The target is an IS110 family transposase from Eggerthellaceae.

Target sequence: MNKVDIAPFEVFCGIDVGKTSNHIVALDRYDDKPLINRKVPQEEAEIRAALEEAGDFGLALVIVDQFGAFGRLVVGVAKSMDIPVAHMSPRRFRQVAETYGEDKFDEKDAYILADASRTTPRNIEFVGNRAESMAEIKVLSSRRDDIVEE

Starting minibinder sequence: SLEEEAKELHREVRDLRREARKEKKKGGKVADEIYEQLLEIMKAKDELFEKIKKGDNEEEVKEMIKELREKIKKFKELIEEVKQ

Predicted starting complex, target first:
């Protein structure tokens, strides 16, 4: 089990993966107003730009609803930027989503991924083996308070 | 409310951190004092939110907000000096 410790992270990027685009919502720890809320094409440069923007606000964690198929690009880009990636299973997502009301809106799933991960991290697991994920977290945690972190 | 004031201060700290990071990317120097002050501010901010979460000591929260505002003011002055 790739348990996620969210203590090092300051920015939670929920990514609702789609065929032609992803919807990205970035939340920090204390504010319910998103830092980022937009649709991003399935293109490396566009995904990289969005994730760079999130990283300007603090140490980021990416949370996806899928990491194969259409999710492969966004996961690959995040990993190439040394941004840890976690996954919320469809079953977990459905259970969590019941607590967010019945309203439908474009960013809802991405918002839920971000918000639920920052509040209840037992719903997510790191994508990859446990040893690799823990090493990645230790490196990022040691740089948490560095204002020049990239 | 006090929570809303704390969130406003949080947003100011977030923006200041981002500004300092942009200055570094331009090749500007970041002094140890800037780093130390930012760490102190971030710690004070986190402690403020923990106190608010516990839900008592309204007067202590008001004092913590006042102290945090003073730290932020000093940090803004330091950042402006570095930009010159």
């Amino acid at each position: 089990m790739n348990k996620v410790d969210i203590a090092p992270f300051e920015v939670f990027c929920g990514i609702d993966v789609g065929k032609t685009s992803n919807h990205i919502v970035a939340l920090d720890r204390y504010d319910d107003k998103p830092l980022i809320n937009r649709k991003v094409p399935q293109e490396e440069a566009e995904i990289r730009a969005a994730l760079e923007e999130a990283g300007d606000f603090g140490l980021a964690l990416v949370i996806v609803d899928q990491f194969g198929a259409f999710g492969r690009l966004v996961v690959g880009v995040a990993k190439s930027m040394d941004i840890p990636v976690a996954h919320m299973s469809p079953r977990r997502f459905r259970q969590v989503a019941e607590t967010y009301g019945e309203d439908k809106f474009d960013e809802k799933d991405a918002y839920i991924l971000a918000d639920a991960s920052r509040t209840t991290p037992r719903n997510i697991e790191f994508v990859g083996n446990r040893a690799e994920s823990m090493a990645e977290i230790k490196v990022l945690s040691s740089r948490r308070d560095d204002i020049v972190e990239e | 409310s006090l929570e809303e004031e704390a969130k406003e201060l949080h947003r100011e700290v977030r923006d200041l951190r981002r500004e300092a990071r942009k200055e570094k990317k331009k090749g500007g120097k970041v002094a140890d004092e800037i780093y130390e002050q930012l760490l102190e501010i971030m710690k004070a901010k986190d402690e403020l939110f923990e106190k608010i979460k516990k839900g008592d000591n309204e007067e202590e929260v008001k004092e913590m907000i006042k102290e945090l505002r003073e730290k932020i003011k000093k940090f803004k002055e330091l950042i402006e000096e570095v930009k010159q």

Every structure and binding outcome here is predicted by a computational model, and none is measured in an experiment.

## Mutant 1: R14H and V30L

Making R14H and V30L in the starting binder reduces predicted binding. R14, on binder helix 1, forms salt bridges with the target's D28 and D31 and lies against its L35 and F57, while V30, on helix 2, touches target V148. Histidine is shorter than arginine and mostly neutral, so it probably suits these aspartates less well. However, the mutant cannot be placed reliably, and neither edit is isolated. The starting binder remains the working design.

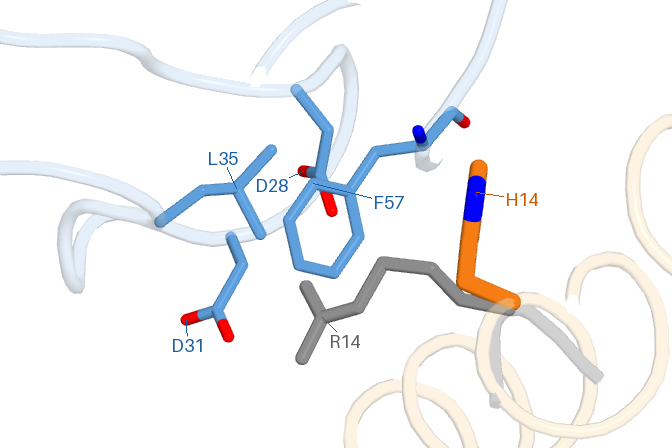
R14H beside target D28, D31, L35 and F57, with the mutant laid onto the earlier pose, the old side chain in gray, the new one in orange and target residues in blue. In every panel, a dashed line is a polar contact in that particular model; the description keeps to bonds found in a majority of the models.

## Mutant 2: K45R

K45R is predicted to stabilize the complex. The original lysine, on binder helix 2, only grazes target Y30. Arginine rests against that ring and forms a salt bridge with target E10. Its flat, charged guanidinium group suits both an aromatic face and a carboxylate, which apparently outweighs the nearby positive charge of target R29. Elsewhere, binder K7 pairs with target D32, while binder R17 gives up target E10. K45R is carried forward.

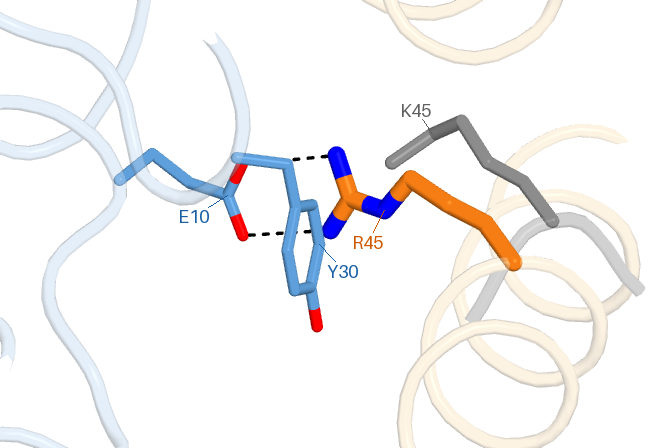
K45R with target E10 and Y30.

## Mutant 3: K24P and D32Q

The calculation favors K24P together with D32Q. Binder K24, in the loop after helix 1, merely brushes target I147 and V148, and neither new residue keeps a lasting contact with the target. Binder R18 does gain a salt bridge to target D56. Proline may stiffen the loop, and glutamine removes a negative charge from a binder facing an acidic site, but the contacts do not settle the cause. Both edits join the working design.

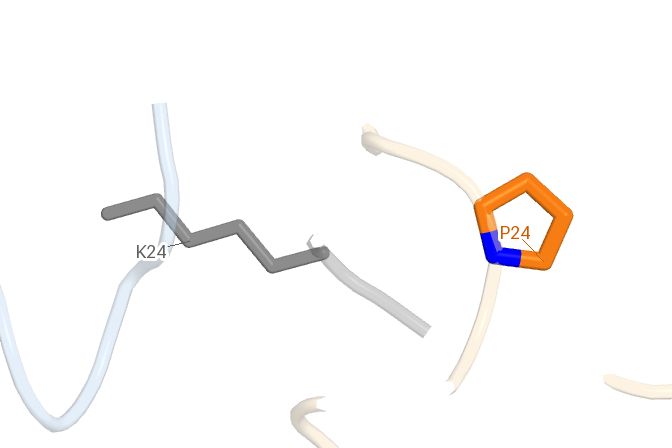
K24P, with the old binder laid onto the new pose.

## Mutant 4: K7E and R21Y

With K7E and R21Y, predicted binding is greatly reduced. Both sit on binder helix 1, where K7 lies at the edge of target Y30 and D32, and R21 donates a hydrogen bond to the backbone of target D146. Glutamate could be repelled by the nearby aspartate, and tyrosine may be unable to reproduce the backbone bond. These remain inferences, since the model finds no dependable arrangement for the complex. Neither edit is kept.

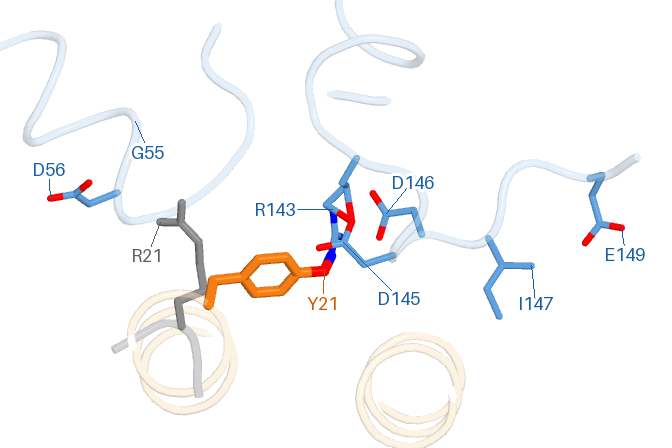
R21Y among target residues including D56, D146, I147 and E149.

## Mutant 5: R11Y and A31T

R11Y with A31T is predicted to impair binding. On binder helix 1, R11 forms a salt bridge with target D31. Tyrosine still touches that aspartate and hydrogen-bonds to it, but offers no opposite charge, and binder R14 loses its own bridge there. On helix 2, threonine loses the faint contact that alanine makes with target V148. Weaker charge pairing is a plausible cause, and the working design stays as it is.

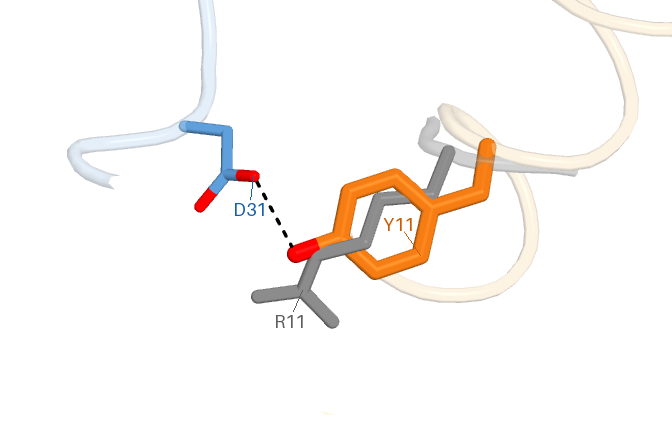
R11Y next to target D31.

## Mutant 6: R14Q and R18M

The pair R14Q and R18M is strongly disfavored by the calculation. In the working design, these helix 1 arginines meet target aspartates, R14 pairing with D28 and D31, and R18 with D56. Glutamine offers only a hydrogen bond to the backbone of target F57, and methionine simply leans on that residue. Neutral side chains appear to be poor substitutes on this acidic patch, although their separate costs are unknown. Both edits are dropped.

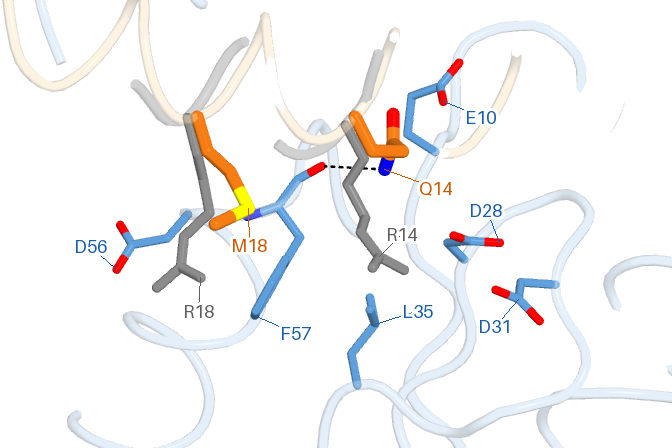
R14Q and R18M with target residues including D28, D31, D56 and F57.

## Mutant 7: R21S and D46R

Combining R21S with D46R is predicted to destabilize the complex severely. Before the edits, binder R21 bonds to the backbone of target D146, and binder D46, on helix 2, hydrogen-bonds to target Y30. Serine is probably too short to span the same gap, and the new arginine puts more positive charge beside binder R45. No trustworthy pose emerges to show which matters more, so the cause stays open. The edits are discarded.

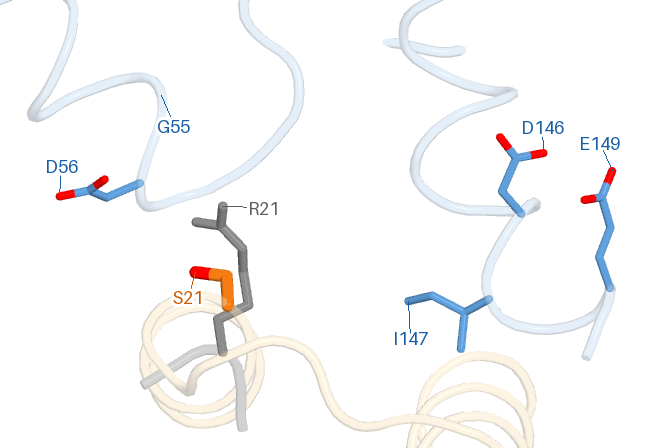
R21S near target G55, D56, D146, I147 and E149.

## Mutant 8: R17H and R18W

R17H and R18W, both on helix 1, are predicted to diminish binding. Binder R17 bonds to the backbone of target D56 and pairs with target D146, while binder R18 pairs with the D56 side chain. In the mutant, the binder shifts. Histidine meets the target's E10 and L59, and tryptophan lies over its G55, D56 and G58. The new ring contacts seem not to repay the lost salt bridges, and the arginines stay.

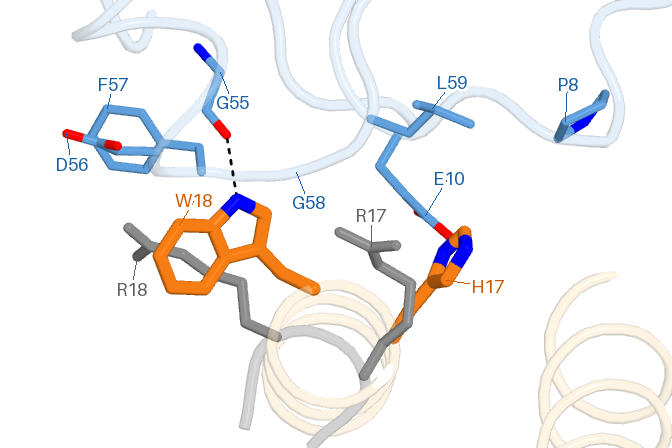
R17H and R18W near target E10, G55, D56, G58 and L59, with the old binder laid onto the new pose.

## Mutant 9: K7Y, R21F and R45Y

Predicted binding is sharply reduced by K7Y, R21F and R45Y together. Each exchanges a positive side chain for an aromatic ring. Binder K7 has little contact to lose, but phenylalanine cannot make the hydrogen bond from R21 to target D146, and tyrosine cannot make the salt bridge from R45 to target E10. Those losses may explain the result, though the mutant's placement is too uncertain to inspect. None is retained.

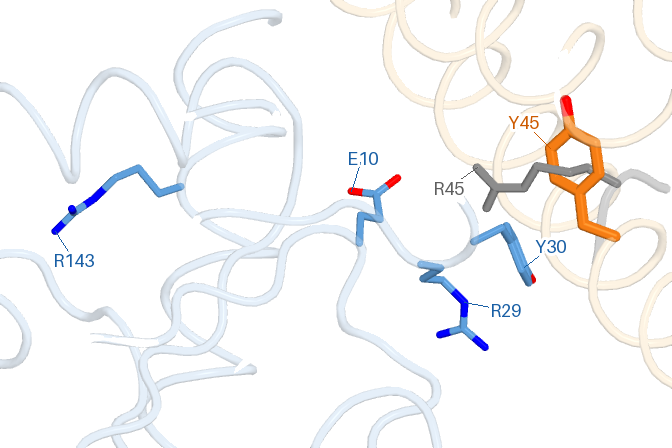
R45Y with target E10, R29, Y30 and R143.

## Mutant 10: Y35I

Y35I leaves predicted binding essentially unchanged. The tyrosine, on binder helix 2, covers R144, I147 and V148 of a target helix. Isoleucine keeps R144 and V148, while nearby binder L39 gains contact with the target's R143, R144 and I147. This patch seems to accept either an aromatic or a branched aliphatic side chain, perhaps because a neighbor can share the packing. The working design retains tyrosine.

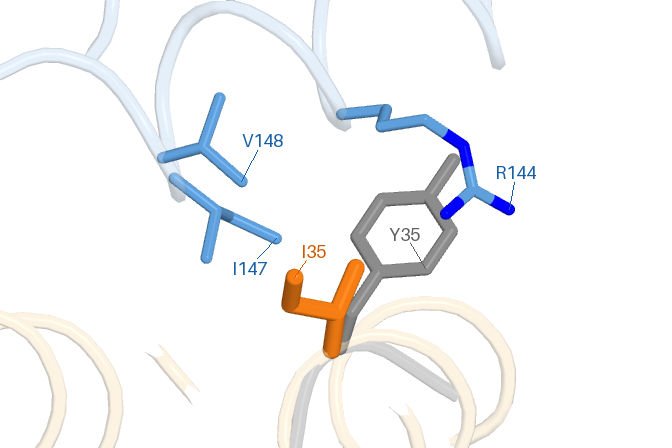
Y35I against target R144, I147 and V148.

## Mutant 11: R11Y and R21N

The calculation disfavors R11Y combined with R21N. Tyrosine again replaces the salt bridge to target D31 with a hydrogen bond and packing. Asparagine, much shorter than arginine, loses the backbone of target D146 and finds no other partner. The binder moves, and its Y35 leaves target R144 and I147, suggesting that the helix 1 arginines also help hold helix 2 in position. Both edits are set aside.

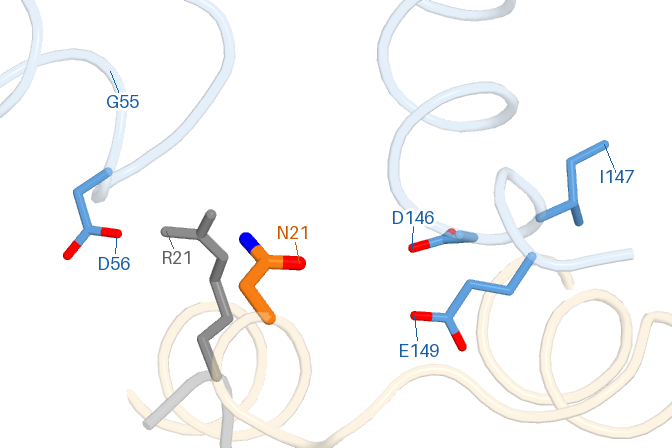
R21N near target G55, D56, D146, I147 and E149.

## Mutant 12: H10N, A31S and Y35I

Together, H10N, A31S and Y35I are predicted to improve binding. On binder helix 1, asparagine preserves histidine's hydrogen bond to target D28 and its contact with target Y30, but no longer presses against D28. On helix 2, serine loses alanine's marginal contact, and isoleucine covers target R144, I147 and V148 as tyrosine does.

Other residues adjust. Binder R17 and R18 gain hydrogen bonds to the target backbone at G55 and D56, respectively, and binder R21 settles against target I147, while binder R14 releases target D31 and L35. The gain may come from this reseating of helix 1, though this mutant alone cannot assign it to an edit. All three enter the working design.

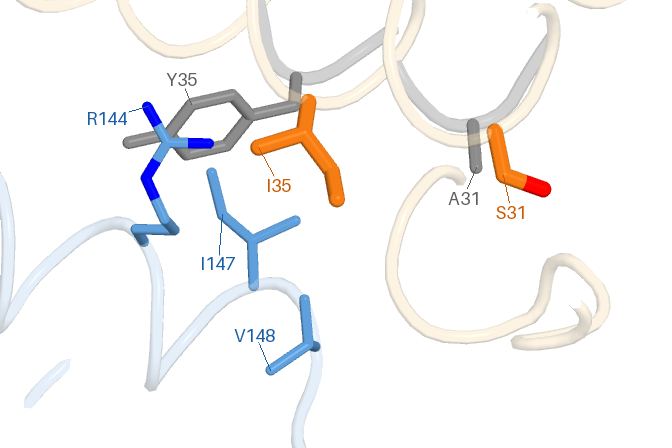
Y35I and A31S with target R144, I147 and V148.

## Mutant 13: L38I, M42Q and K66A

L38I, M42Q and K66A are predicted to impair binding heavily. On helix 2, isoleucine maintains leucine's contact with target I147. Binder M42 lies along target E10 and R143, whereas the more polar glutamine hardly reaches E10. Position 66, on helix 3, has no stable target contact in either form. Lost methionine packing is a reasonable suspect, but the new backbone bonds of binder R17 and R18 also disappear, as does a salt bridge from binder E36 to target R144. The edits are not kept.

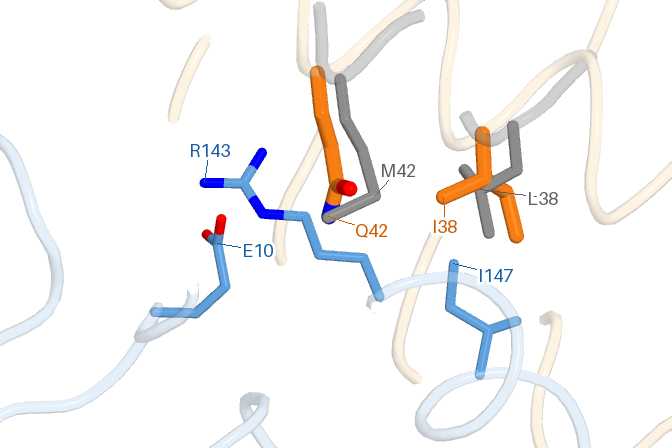
M42Q and L38I with target E10, R143 and I147.

## Mutant 14: R21F

On its own, R21F greatly reduces predicted binding. Binder R21 now bonds to the backbone of target D146, forms salt bridges with the target's D146 and E150, and rests on its I147. Phenylalanine, with neither charge nor a side-chain hydrogen-bond donor, sustains none of this. The binder shifts, and its R17 loses target G55, D56 and D146. This isolated edit suggests that R21 anchors its part of the interface, and arginine stays.

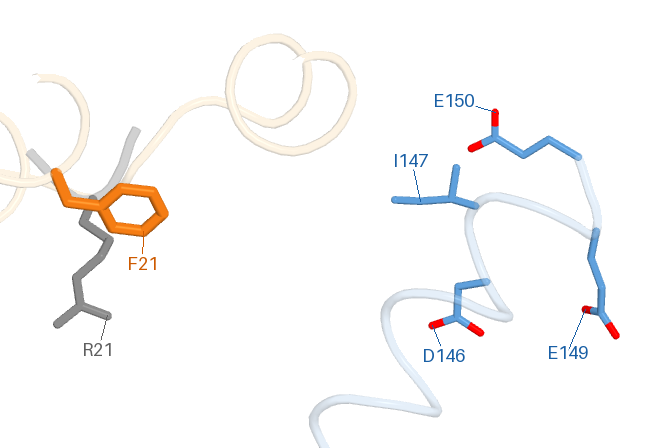
R21F beside target D146, I147, E149 and E150.

## Mutant 15: N10H

The reversion N10H is predicted to destabilize the complex. Like asparagine, histidine hydrogen-bonds to target D28 and touches target Y30, and it adds packing against D28. Farther along helix 1, however, binder R17 loses the backbone of target G55, and binder R21 loses its salt bridge to target D146. The smaller asparagine may let the whole helix sit more favorably, so extra local contact need not help. N10 is retained.

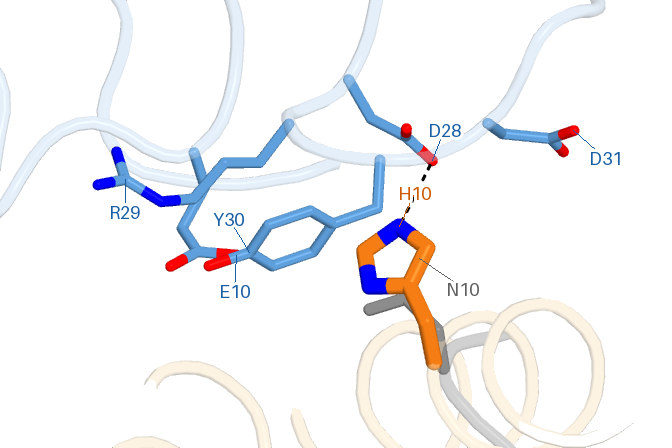
N10H among target E10, D28, R29, Y30 and D31.

## Mutant 16: L39F and E70Q

The calculation strongly disfavors L39F with E70Q. Binder L39, on helix 2, fits against target R143, R144 and I147, but phenylalanine reaches only R144. Position 70, on helix 3, does not engage the target before or after. Binder R17 and R18 also lose their hydrogen bonds to the target backbone. A ring too bulky for the leucine's space could explain this, although a contribution from E70Q is not excluded. Neither edit is adopted.

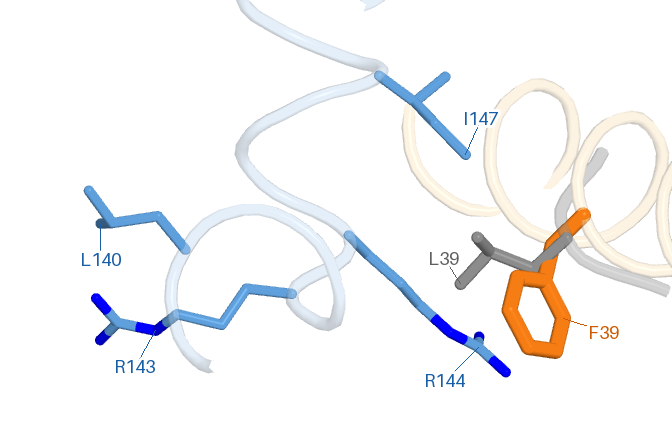
L39F against target L140, R143, R144 and I147.

## Mutant 17: N10H, R21K and L39F

N10H, R21K and L39F together are predicted to diminish binding greatly. Histidine again adds contact with target D28. Lysine keeps the salt bridge to target E150 but loses target D146 and I147, and phenylalanine loses target R143. Although helix 1 gains salt bridges to target D31 and D32, binder R17 and R18 again let go of the target backbone. Gains at one end of the helix apparently fail to cover losses elsewhere, and the working design stands.

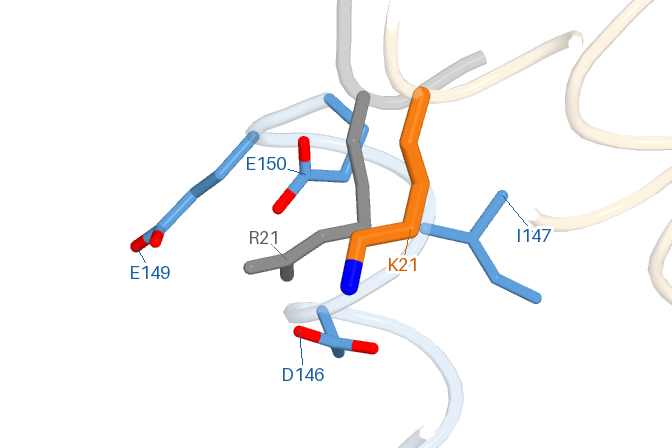
R21K in the combined mutant, with target D146, I147, E149 and E150.

## Mutant 18: R21K

With R21K alone, predicted binding is reduced. Lysine hydrogen-bonds to the target backbone at D146 and E149, but lacks arginine's salt bridges and its contact with target I147. Binder R17 also loses target G55, and binder R18 loses its polar links to target D56. Lysine costs less than phenylalanine here, which suggests that positive charge helps but that the broader guanidinium group is needed to engage several partners at once. The edit is not kept.

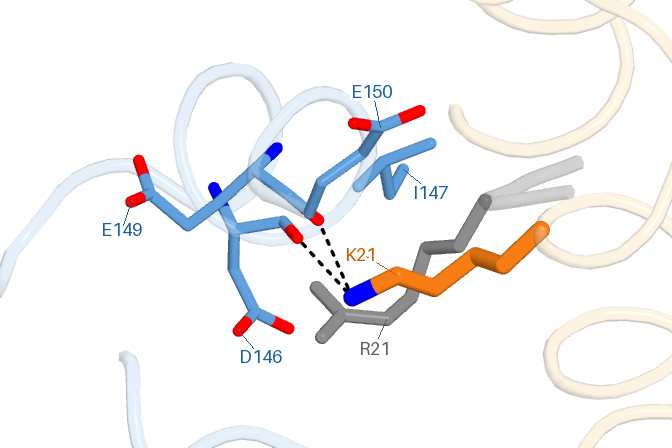
R21K as a single edit, with target D146, I147, E149 and E150.

## What the target wants from a binder

The best design overall is mutant 12, which carries H10N, K24P, A31S, D32Q, Y35I and K45R. Its predicted binding is greatly improved over the start, and its interface is modelled with confidence.

Final sequence: SLEEEAKELNREVRDLRREARKEPKKGGKVSQEIIEQLLEIMKARDELFEKIKKGDNEEEVKEMIKELREKIKKFKELIEEVKQ

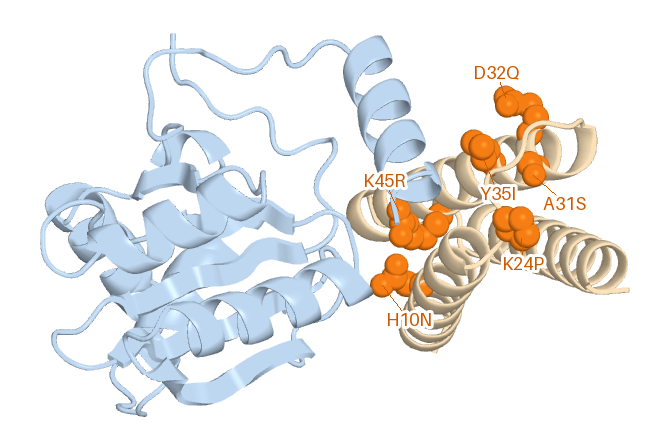
The whole final complex, with the target in pale blue, the binder in pale orange and side chains that differ from the start as orange spheres.

On binder helix 1, the predictions favor a row of arginines facing the target's acidic residues. R11 pairs with target D31, R14 with target D28, R17 with target D146, R18 with target D56, and R21 with target D146 and E150. R17, R18 and R21 also hydrogen-bond to the target backbone. The evidence is clearest at binder position 21, where even lysine falls short, while the other arginines are replaced only alongside further edits. At binder position 10, the compact, polar asparagine is preferred to histidine.

On helix 2, the predictions favor hydrophobic side chains at positions 35, 38, 39 and 42, against target I147 and V148 and alongside target R143 and R144. Position 35 accepts tyrosine or isoleucine. Arginine is preferred to lysine at 45, where it links target E10 and Y30. Binder D46 and F49 also meet that tyrosine, and binder E36 pairs with target R144. The binder's P24 and Q32 are favored as a pair despite making no lasting contact.

The calculations argue against replacing the interface arginines with aromatic or other neutral side chains. They also caution against a bulky ring at binder position 39 or a polar amide at 42, though these appear only in combined edits. Across the interface, they tend to favor side chains that leave R17, R18 and R21 seated on the target backbone.